# Side-chain replacements in an antibody Fv against a Mesorhizobium OmpR/PhoB-type domain-containing protein

The target was an OmpR/PhoB-type domain-containing protein from Mesorhizobium.

Target sequence: MTCPCCNQPVTAPMLADLIGDRSIGGLDAAVLSAVWRGKGMAVATERLFDAMYADDPDGGPSPTRMYKYLRRSVTRLEGLLDGTGWAVVAAGRRHSGYRLTMHRQEIDLAHNG

Starting Fv, with each chain numbered sequentially: VH: QVQLVQSGAEVKKPGASVKVSCKAFGYISTSLAIHWVRQAPGQGLEWVGWIMIGLGYTKYAQKFQGRVTMTRDTSISTAYMELSRLRSDDTAVYYCARETPPLESDALPVWGQGTMVTVSS VL: DIQMTQSPSSVSASVGDRVTIACRASRDISDALNWYQQRPGKAPQLLIYAASRLHSGVPSRFSGSGSGTDFTLTINSLQPEDFATYYCQQEYGYKYTFGGGTKLEIK

The two are predicted to dock like this:
């Protein structure tokens, strides 16, 4: 998957620059990093939970809070990624997962589906 | 009204496994977990783990990690807890319980009747 | 793990009394604290959630208070049916932990 604006591949250094430039941290960074590794493919909700809480000394929150915090991170990422050309969007039916995608520029240049 | 009905009492020898079932009746929420909590005779409540019904995603208490497996069969609205390599201190009543989504907390308003598991030589 | 310490372990009281049960968490758990009643031979029943919110159908003589590490369950005007064991339980982390219980006996 390549960036439709600059035709660059989706890479780990590109992610690091994005996280740093937009001061993305905590659970938001964990969610973004997980979908980034998915390279535009859907990342299942349970895999997002594993990524969000991999380093949590308590192993993560209660079940309802896991869903709540995932929704909150996706909402915050919408704002944090504004103007970058990147977005995190629902994939599949009913919170089955999320995927990395691109705005209109992606659709015009490199989108394959 | 939501009801949880558990399988009947079990008597097992040390080293065996037990699988307890918990069938849900009534209104079903799409984002709930089923929790398993046990109580040894004369003792307090001890959390074993939970399973998210929709995803099959599980979390277990550390002391049961490697010995407990929680599964579900959504077609018959039933959750299961299997505990292996049983020892005498696993003798307890095992409860299933579920959370209810109208609350902002994961409190457990609905409990099964309990399943007595006795482990003796 | 988040440890929950209940006190007292047992209490004797008369019908009509006011009873207070304490629960302390080993770390700040905000308001992620629930209270359950368990009558002999029965499954636990939810009384209080989110530290202070009364579960549907629970009599108003039950109340909960606290946040952070220190929590209290209060029963005003004790009734005969309140003879039971009471447990606090935290849900701050995915690992739920219960207090050791407080057995309430009628004098």
């Amino acid at each position: 998957m390549t960036c439709p604006c600059c035709n660059q591949p989706v890479t780990a250094p590109m992610l690091a620059d994005l996280i740093g430039d937009r001061s993305i941290g905590g659970l938001d960074a964990a969610v973004l990093s997980a979908v980034w590794r998915g390279k535009g493919m859907a990342v299942a909700t349970e895999r997002l939970f594993d990524a969000m809480y991999a380093d949590d000394p308590d192993g993560g929150p209660s079940p309802t809070r896991m869903y709540k915090y995932l929704r909150r991170s996706v909402t915050r990422l919408e704002g944090l990624l504004d103007g970058t050309g990147w977005a995190v969007v629902a994939a599949g039916r009913r919170h089955s997962g999320y995927r990395l995608t691109m705005h209109r520029q992606e659709i015009d240049l490199a989108h394959n589906g | 009204q939501v009801q949880l009905v558990q399988s009947g009492a079990e008597v097992k020898k040390p080293g065996a496994s037990v699988k307890v079932s918990c069938k849900a009746f009534g209104y079903i929420s799409t984002s709930l977990a089923i929790h398993w909590v046990r109580q040894a005779p004369g003792q307090g409540l001890e959390w074993v783990g939970w399973i998210m019904i929709g995803l099959g995603y599980t979390k277990y208490a550390q002391k049961f990690q490697g010995r407990v497996t929680m599964t579900r069969d959504t077609s018959i609205s039933t959750a299961y807890m299997e505990l292996s390599r049983l020892r005498s201190d696993d003798t307890a009543v095992y409860y299933c319980a579920r959370e209810t989504p109208p609350l902002e907390s994961d409190a457990l308003p609905v409990w099964g009747q309990g399943t007595m598991v006795t482990v003796s030589s | 793990d988040i440890q929950m310490t209940q006190s007292p372990s047992s209490v004797s009281a008369s019908v009509g009394d006011r009873v207070t049960i304490a629960c302390r968490a080993s770390r700040d758990i905000s308001d992620a604290l629930n209270w359950y009643q368990q009558r002999p031979g029965k499954a636990p029943q939810l009384l209080i959630y989110a530290a202070s919110r009364l579960h549907s159908g629970v009599p108003s003589r039950f109340s909960g208070s606290g946040s952070g590490t220190d929590f209290t369950l209060t029963i005003n005007s004790l009734q005969p049916e309140d003879f039971a064991t009471y447990y606090c339980q935290q849900e701050y982390g995915y690992k739920y932990t219960f207090g050791g219980g407080t057995k309430l006996e009628i004098k």

All structures and binding changes described here were predicted by a computational model, not observed in experiments.

## Light-chain K95R

The calculation strongly disfavored light-chain K95R. Lys95, in CDR-L3, had no stable contact with the target, and the arginine mutant could not be placed reliably. The contacts therefore left this result unexplained, and the starting Fv remained the working design.

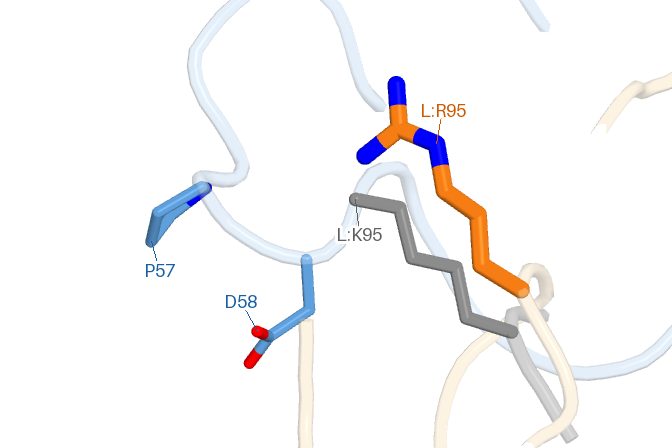
Light-chain K95R near target Pro57 and Asp58, with the old side chain gray, the new one orange and target residues blue. Dashes in these pictures mark polar contacts in a single prediction; some don't hold up in repeat predictions, and the text doesn't count them.

## Heavy-chain S31E

The predicted effect of heavy-chain S31E was neutral, so it was not kept. Ser31, in CDR-H1, only grazed target Tyr67, whereas glutamate lay against that ring and formed a salt bridge with target Arg71. Light-chain Glu91 also paired with target Arg65, yet these additions brought no net benefit.

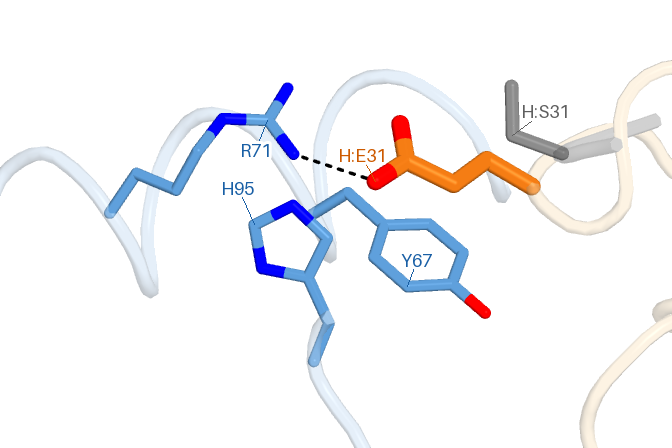
Heavy-chain S31E with target Tyr67, Arg71 and His95.

## Heavy-chain D106G

Heavy-chain D106G was predicted to be advantageous and entered the working design. Asp106, in CDR-H3, had hydrogen-bonded to target Ser62 and Thr64, which glycine hardly reached.

Other residues compensated. Heavy-chain Glu99 gained a hydrogen bond to the target Thr64 backbone, and light-chain Asp31 formed a salt bridge with target Arg65. Light-chain Glu91 exchanged its backbone hydrogen bond to Arg65 for a bond to target Ser62. Removing the aspartate may have eased crowding or repulsion among the binder's acidic groups.

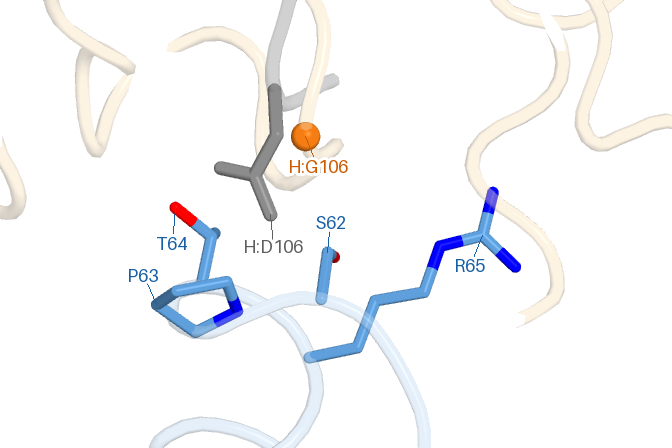
Heavy-chain D106G beside target Ser62, Pro63, Thr64 and Arg65.

## Heavy-chain L55S

Heavy-chain L55S had a strongly negative predicted effect and was dropped. Leu55, in CDR-H2, had rested against target Thr45, while serine merely brushed target Glu46. A short, polar side chain probably could not cover this helical surface as leucine did.

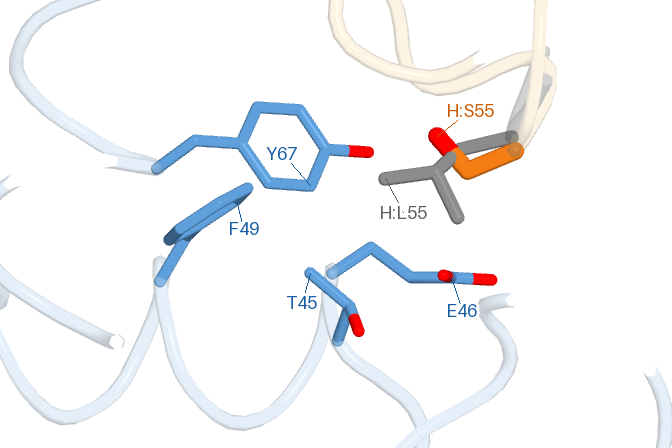
Heavy-chain L55S with target Thr45, Glu46, Phe49 and Tyr67.

## Heavy-chain L55N

The calculation heavily disfavored heavy-chain L55N, so leucine stayed. The model found no dependable binding arrangement to compare with leucine's contact on target Thr45. Because asparagine is close to leucine in size but polar, the result suggested that this position needed hydrophobic character as well as bulk.

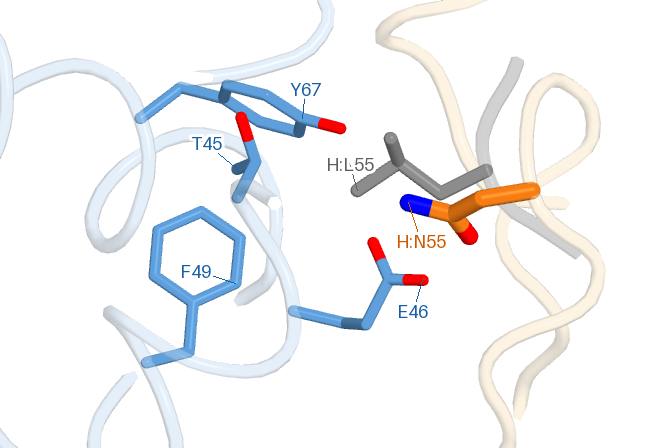
Heavy-chain L55N with target Thr45, Glu46, Phe49 and Tyr67.

## Heavy-chain W50F

Heavy-chain W50F was predicted to be tolerated, but was not adopted. Trp50, in CDR-H2, touched target Pro63 and Met66, whereas phenylalanine reached only the proline. Heavy-chain His35 gained contact with that proline, and light-chain Asp31 lost its salt bridge to target Arg65. A smaller aromatic ring apparently sufficed while Pro63 stayed covered.

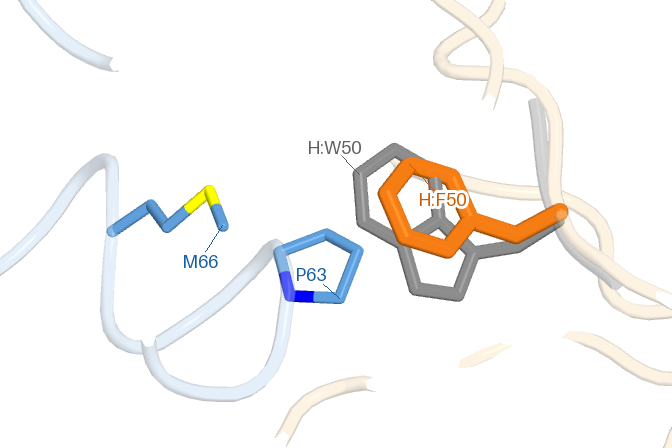
Heavy-chain W50F beside target Pro63 and Met66.

## Heavy-chain M52Q

The predicted effect of heavy-chain M52Q was sharply negative, and methionine was retained. Met52, in CDR-H2, nestled among target Phe49, Pro63, Met66 and Tyr67. The mutant gave no trustworthy model of the complex. Glutamine has a similar length, but burying its amide in this hydrophobic patch would probably cost hydrogen bonds to water without replacing them.

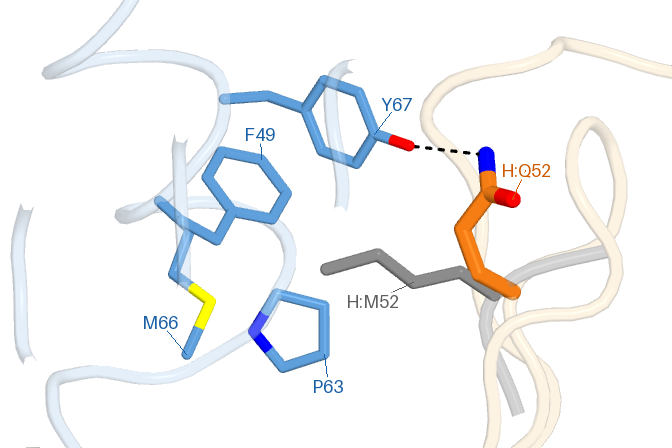
Heavy-chain M52Q with target Phe49, Pro63, Met66 and Tyr67.

## Heavy-chain S31E on the D106G background

With heavy-chain Gly106 present, heavy-chain S31E was favored by the calculation and carried forward. Serine already lay against target Tyr67. Glutamate preserved that contact and added a salt bridge to target Arg71, although light-chain Asp31 lost its bridge to target Arg65.

Charge pairing plausibly helped, but Glu31 had made the same contacts in the earlier, neutral mutant. Its value evidently depended on the rest of the interface.

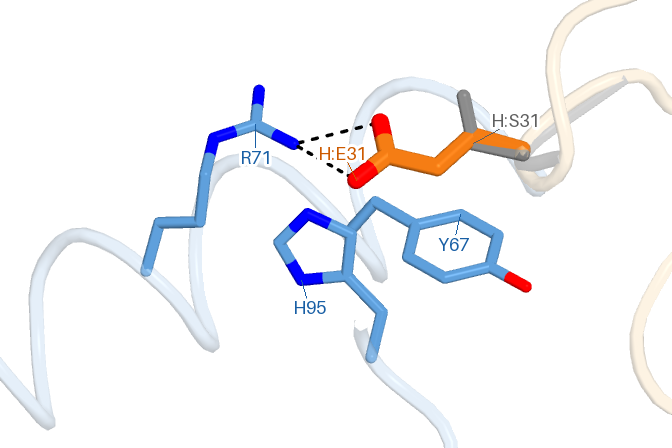
Heavy-chain S31E near target Tyr67, Arg71 and His95.

## Heavy-chain L55I and S105T

Together, heavy-chain L55I and S105T were predicted to be neutral, and neither was kept. Isoleucine maintained leucine's contacts with target Thr45 and Phe49 and also reached Glu46, consistent with a hydrophobic preference here. In CDR-H3, Ser105 had skimmed target Thr64, and threonine touched Ser62, Thr64 and Arg65 just as lightly. A salt bridge between heavy-chain Glu104 and target Lys68 disappeared.

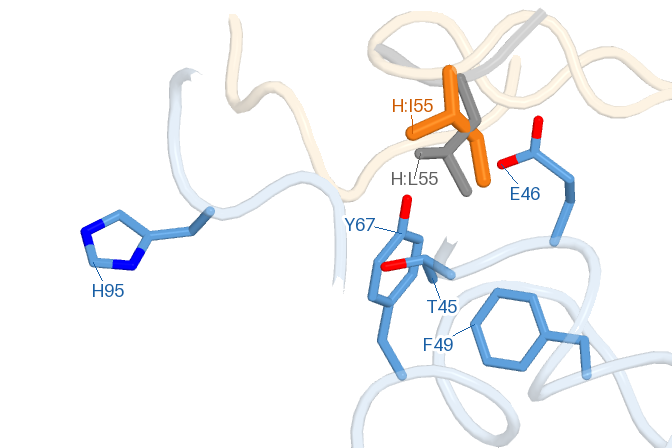
Heavy-chain L55I with target Thr45, Glu46, Phe49, Tyr67 and His95.

## Heavy-chain E31L

Heavy-chain E31L was predicted to be damaging, so glutamate stayed. Leucine lost both the packing against target Tyr67 and the salt bridge to target Arg71, and found no lasting partner. Hydrophobic bulk seemed a poor substitute for a charge that complemented the arginine.

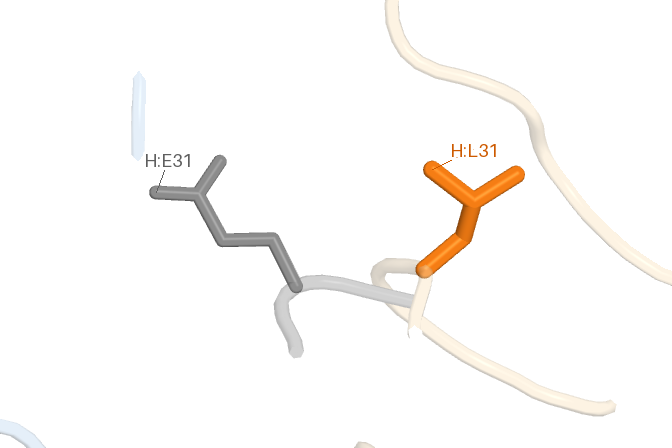
Heavy-chain E31L, with the old binder overlaid on the new pose and no target residue close enough to draw.

## Light-chain Y94A and K95R

Combining light-chain Y94A and K95R had a positive predicted effect, and both joined the working design. Tyr94, in CDR-L3, had lain along target Asp58, Gly59 and Gly60, with a backbone-to-backbone hydrogen bond to Gly60. Alanine kept that bond and added another to the Asp58 backbone. Unlike the unengaged lysine, Arg95 bonded to the target Pro57 backbone, while heavy-chain Lys59 gained a bond to the target Gly59 backbone.

Removing the large ring may have let the two loops fit more closely and accommodate an arginine that had been disfavored alone in the starting Fv. However, Y94A was never tested separately, so the credit belonged to the pair.

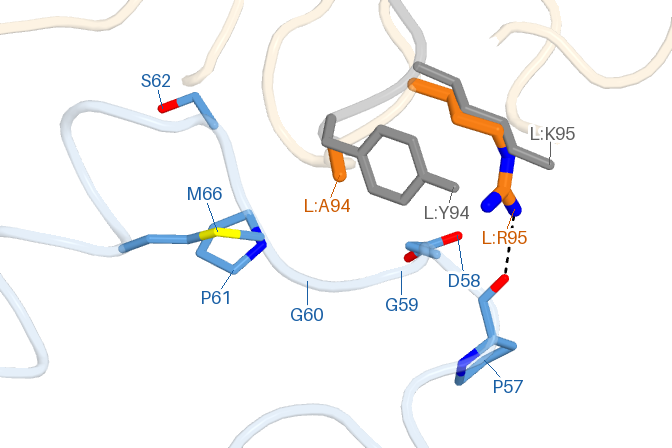
Light-chain Y94A and K95R beside target Pro57 through Ser62 and Met66.

## Heavy-chain L55I and light-chain E91D

The calculation was indifferent to heavy-chain L55I combined with light-chain E91D, leaving the working design unchanged. Isoleucine held on to target Thr45 and Phe49 but traded Tyr67 for Glu46. In CDR-L3, aspartate preserved the salt bridge to target Arg65, lost the hydrogen bond to target Ser62 and bonded to Arg65 through its own backbone. Conserving the chemistry at both sites probably limited the effect.

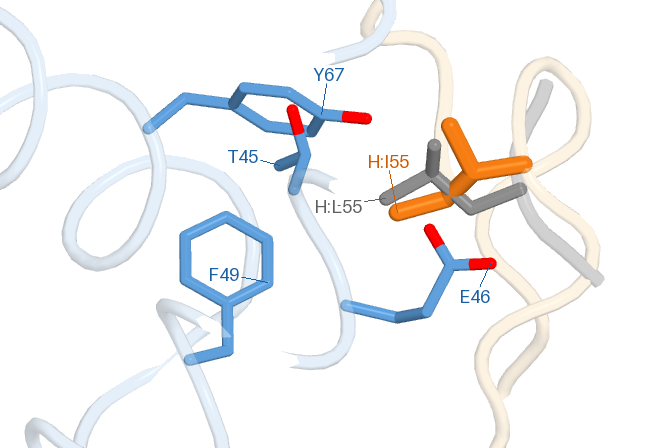
Heavy-chain L55I with target Thr45, Glu46, Phe49 and Tyr67.

## Light-chain E91D

On its own, light-chain E91D was predicted to be tolerated and was left out. The shorter acid again gave up target Ser62, gained the backbone bond and kept the salt bridge to target Arg65. Exact side-chain length seemed unimportant while that charge pairing survived.

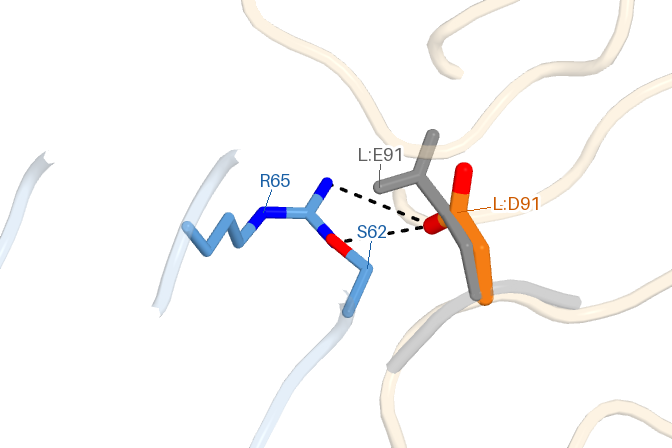
Light-chain E91D with target Ser62 and Arg65.

## Heavy-chain S105T

Heavy-chain S105T alone made little predicted difference, so serine remained. Where serine had scarcely met target Thr64, threonine hydrogen-bonded to it through its own backbone. The extra bond did not translate into an advantage.

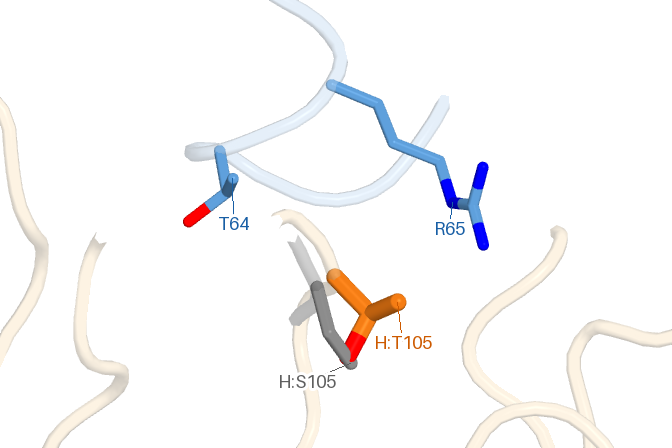
Heavy-chain S105T near target Thr64 and Arg65.

## Light-chain Y96F

The predicted effect of light-chain Y96F was neutral, and tyrosine was retained. Either ring at this CDR-L3 position rested against target Ser62, suggesting that the tyrosine hydroxyl contributed little.

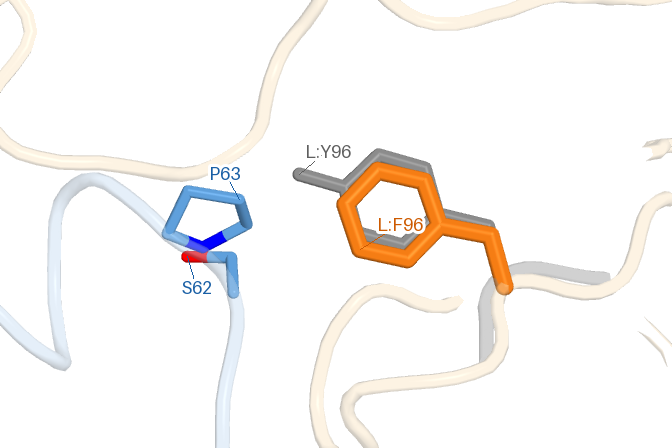
Light-chain Y96F beside target Ser62 and Pro63.

## Light-chain G93S

Light-chain G93S was neither favored nor disfavored by the calculation and was not adopted. Gly93, in CDR-L3, made glancing contacts with target Asp58, Gly60, Pro61 and Ser62, while serine settled against Asp58. There appeared to be room for a small side chain, but no reward for it.

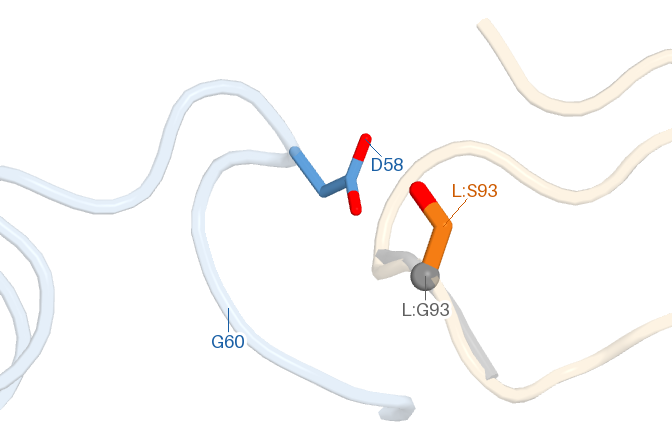
Light-chain G93S with target Asp58 and Gly60.

## Light-chain A94R

Light-chain A94R was predicted to be severely damaging, so alanine stayed. Arginine kept the backbone bond to target Gly60, bonded to the Gly59 backbone and reached Met66, but lost the backbone bond to Asp58. Heavy-chain Lys59 and light-chain Arg95 also lost their bonds to this target loop. A long, positive side chain may have displaced those similarly charged residues.

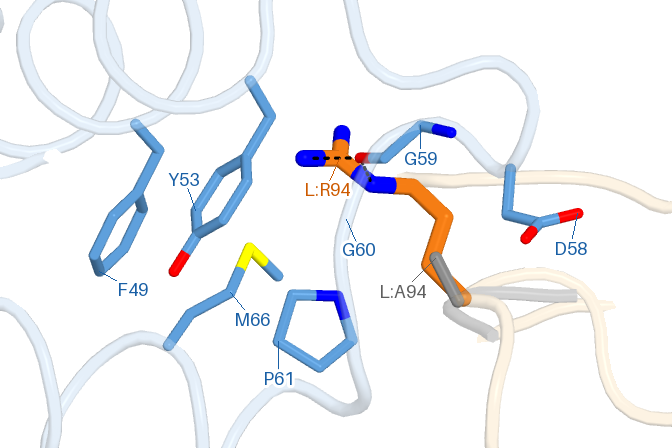
Light-chain A94R with target Phe49, Tyr53, Asp58 through Pro61, and Met66.

## The final design

The best design carried heavy-chain S31E and D106G with light-chain Y94A and K95R. The calculation strongly favored it over the starting Fv and modelled its interface with confidence.

Final sequence: VH: QVQLVQSGAEVKKPGASVKVSCKAFGYISTELAIHWVRQAPGQGLEWVGWIMIGLGYTKYAQKFQGRVTMTRDTSISTAYMELSRLRSDDTAVYYCARETPPLESGALPVWGQGTMVTVSS VL: DIQMTQSPSSVSASVGDRVTIACRASRDISDALNWYQQRPGKAPQLLIYAASRLHSGVPSRFSGSGSGTDFTLTINSLQPEDFATYYCQQEYGARYTFGGGTKLEIK

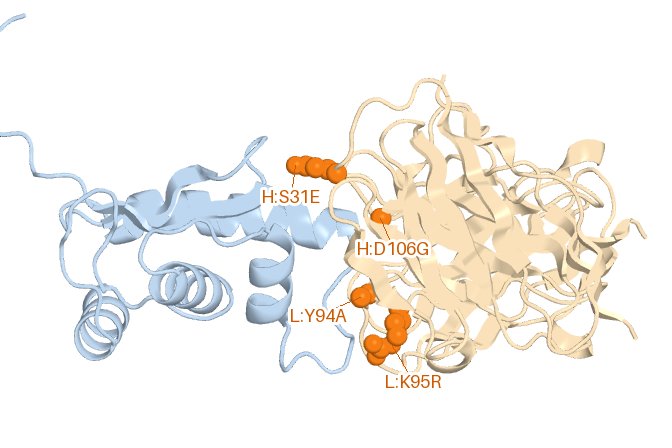
The whole final complex, with the target pale blue, the binder pale orange and side chains that differ from the start as orange spheres.

## What the predictions favored against this target

The predictions favored a hydrophobic center over target Thr45, Phe49, Pro63, Met66 and Tyr67. The heavy chain supplied it with an aromatic ring at position 50, methionine at 52 and leucine or isoleucine at 55. Heavy-chain Tyr57 and Glu99, neither of which was varied, added hydrogen bonds to target Asp50 and Thr64, respectively.

Acidic side chains suited the target's arginines: heavy-chain Glu31 for Arg71, and either acid at light-chain 91 for Arg65. Glycine was preferred to aspartate at heavy-chain 106. The target's Pro57–Gly60 loop was best engaged through its backbone, by light-chain Ala94 and Arg95 together, supported by heavy-chain Lys59.

The calculations argued against polar replacements at heavy-chain 52 and 55, leucine at heavy-chain 31, arginine at light-chain 94, and light-chain K95R alone in the starting Fv. An added contact was not enough to predict tighter binding, and each replacement had to be judged alongside its neighbors.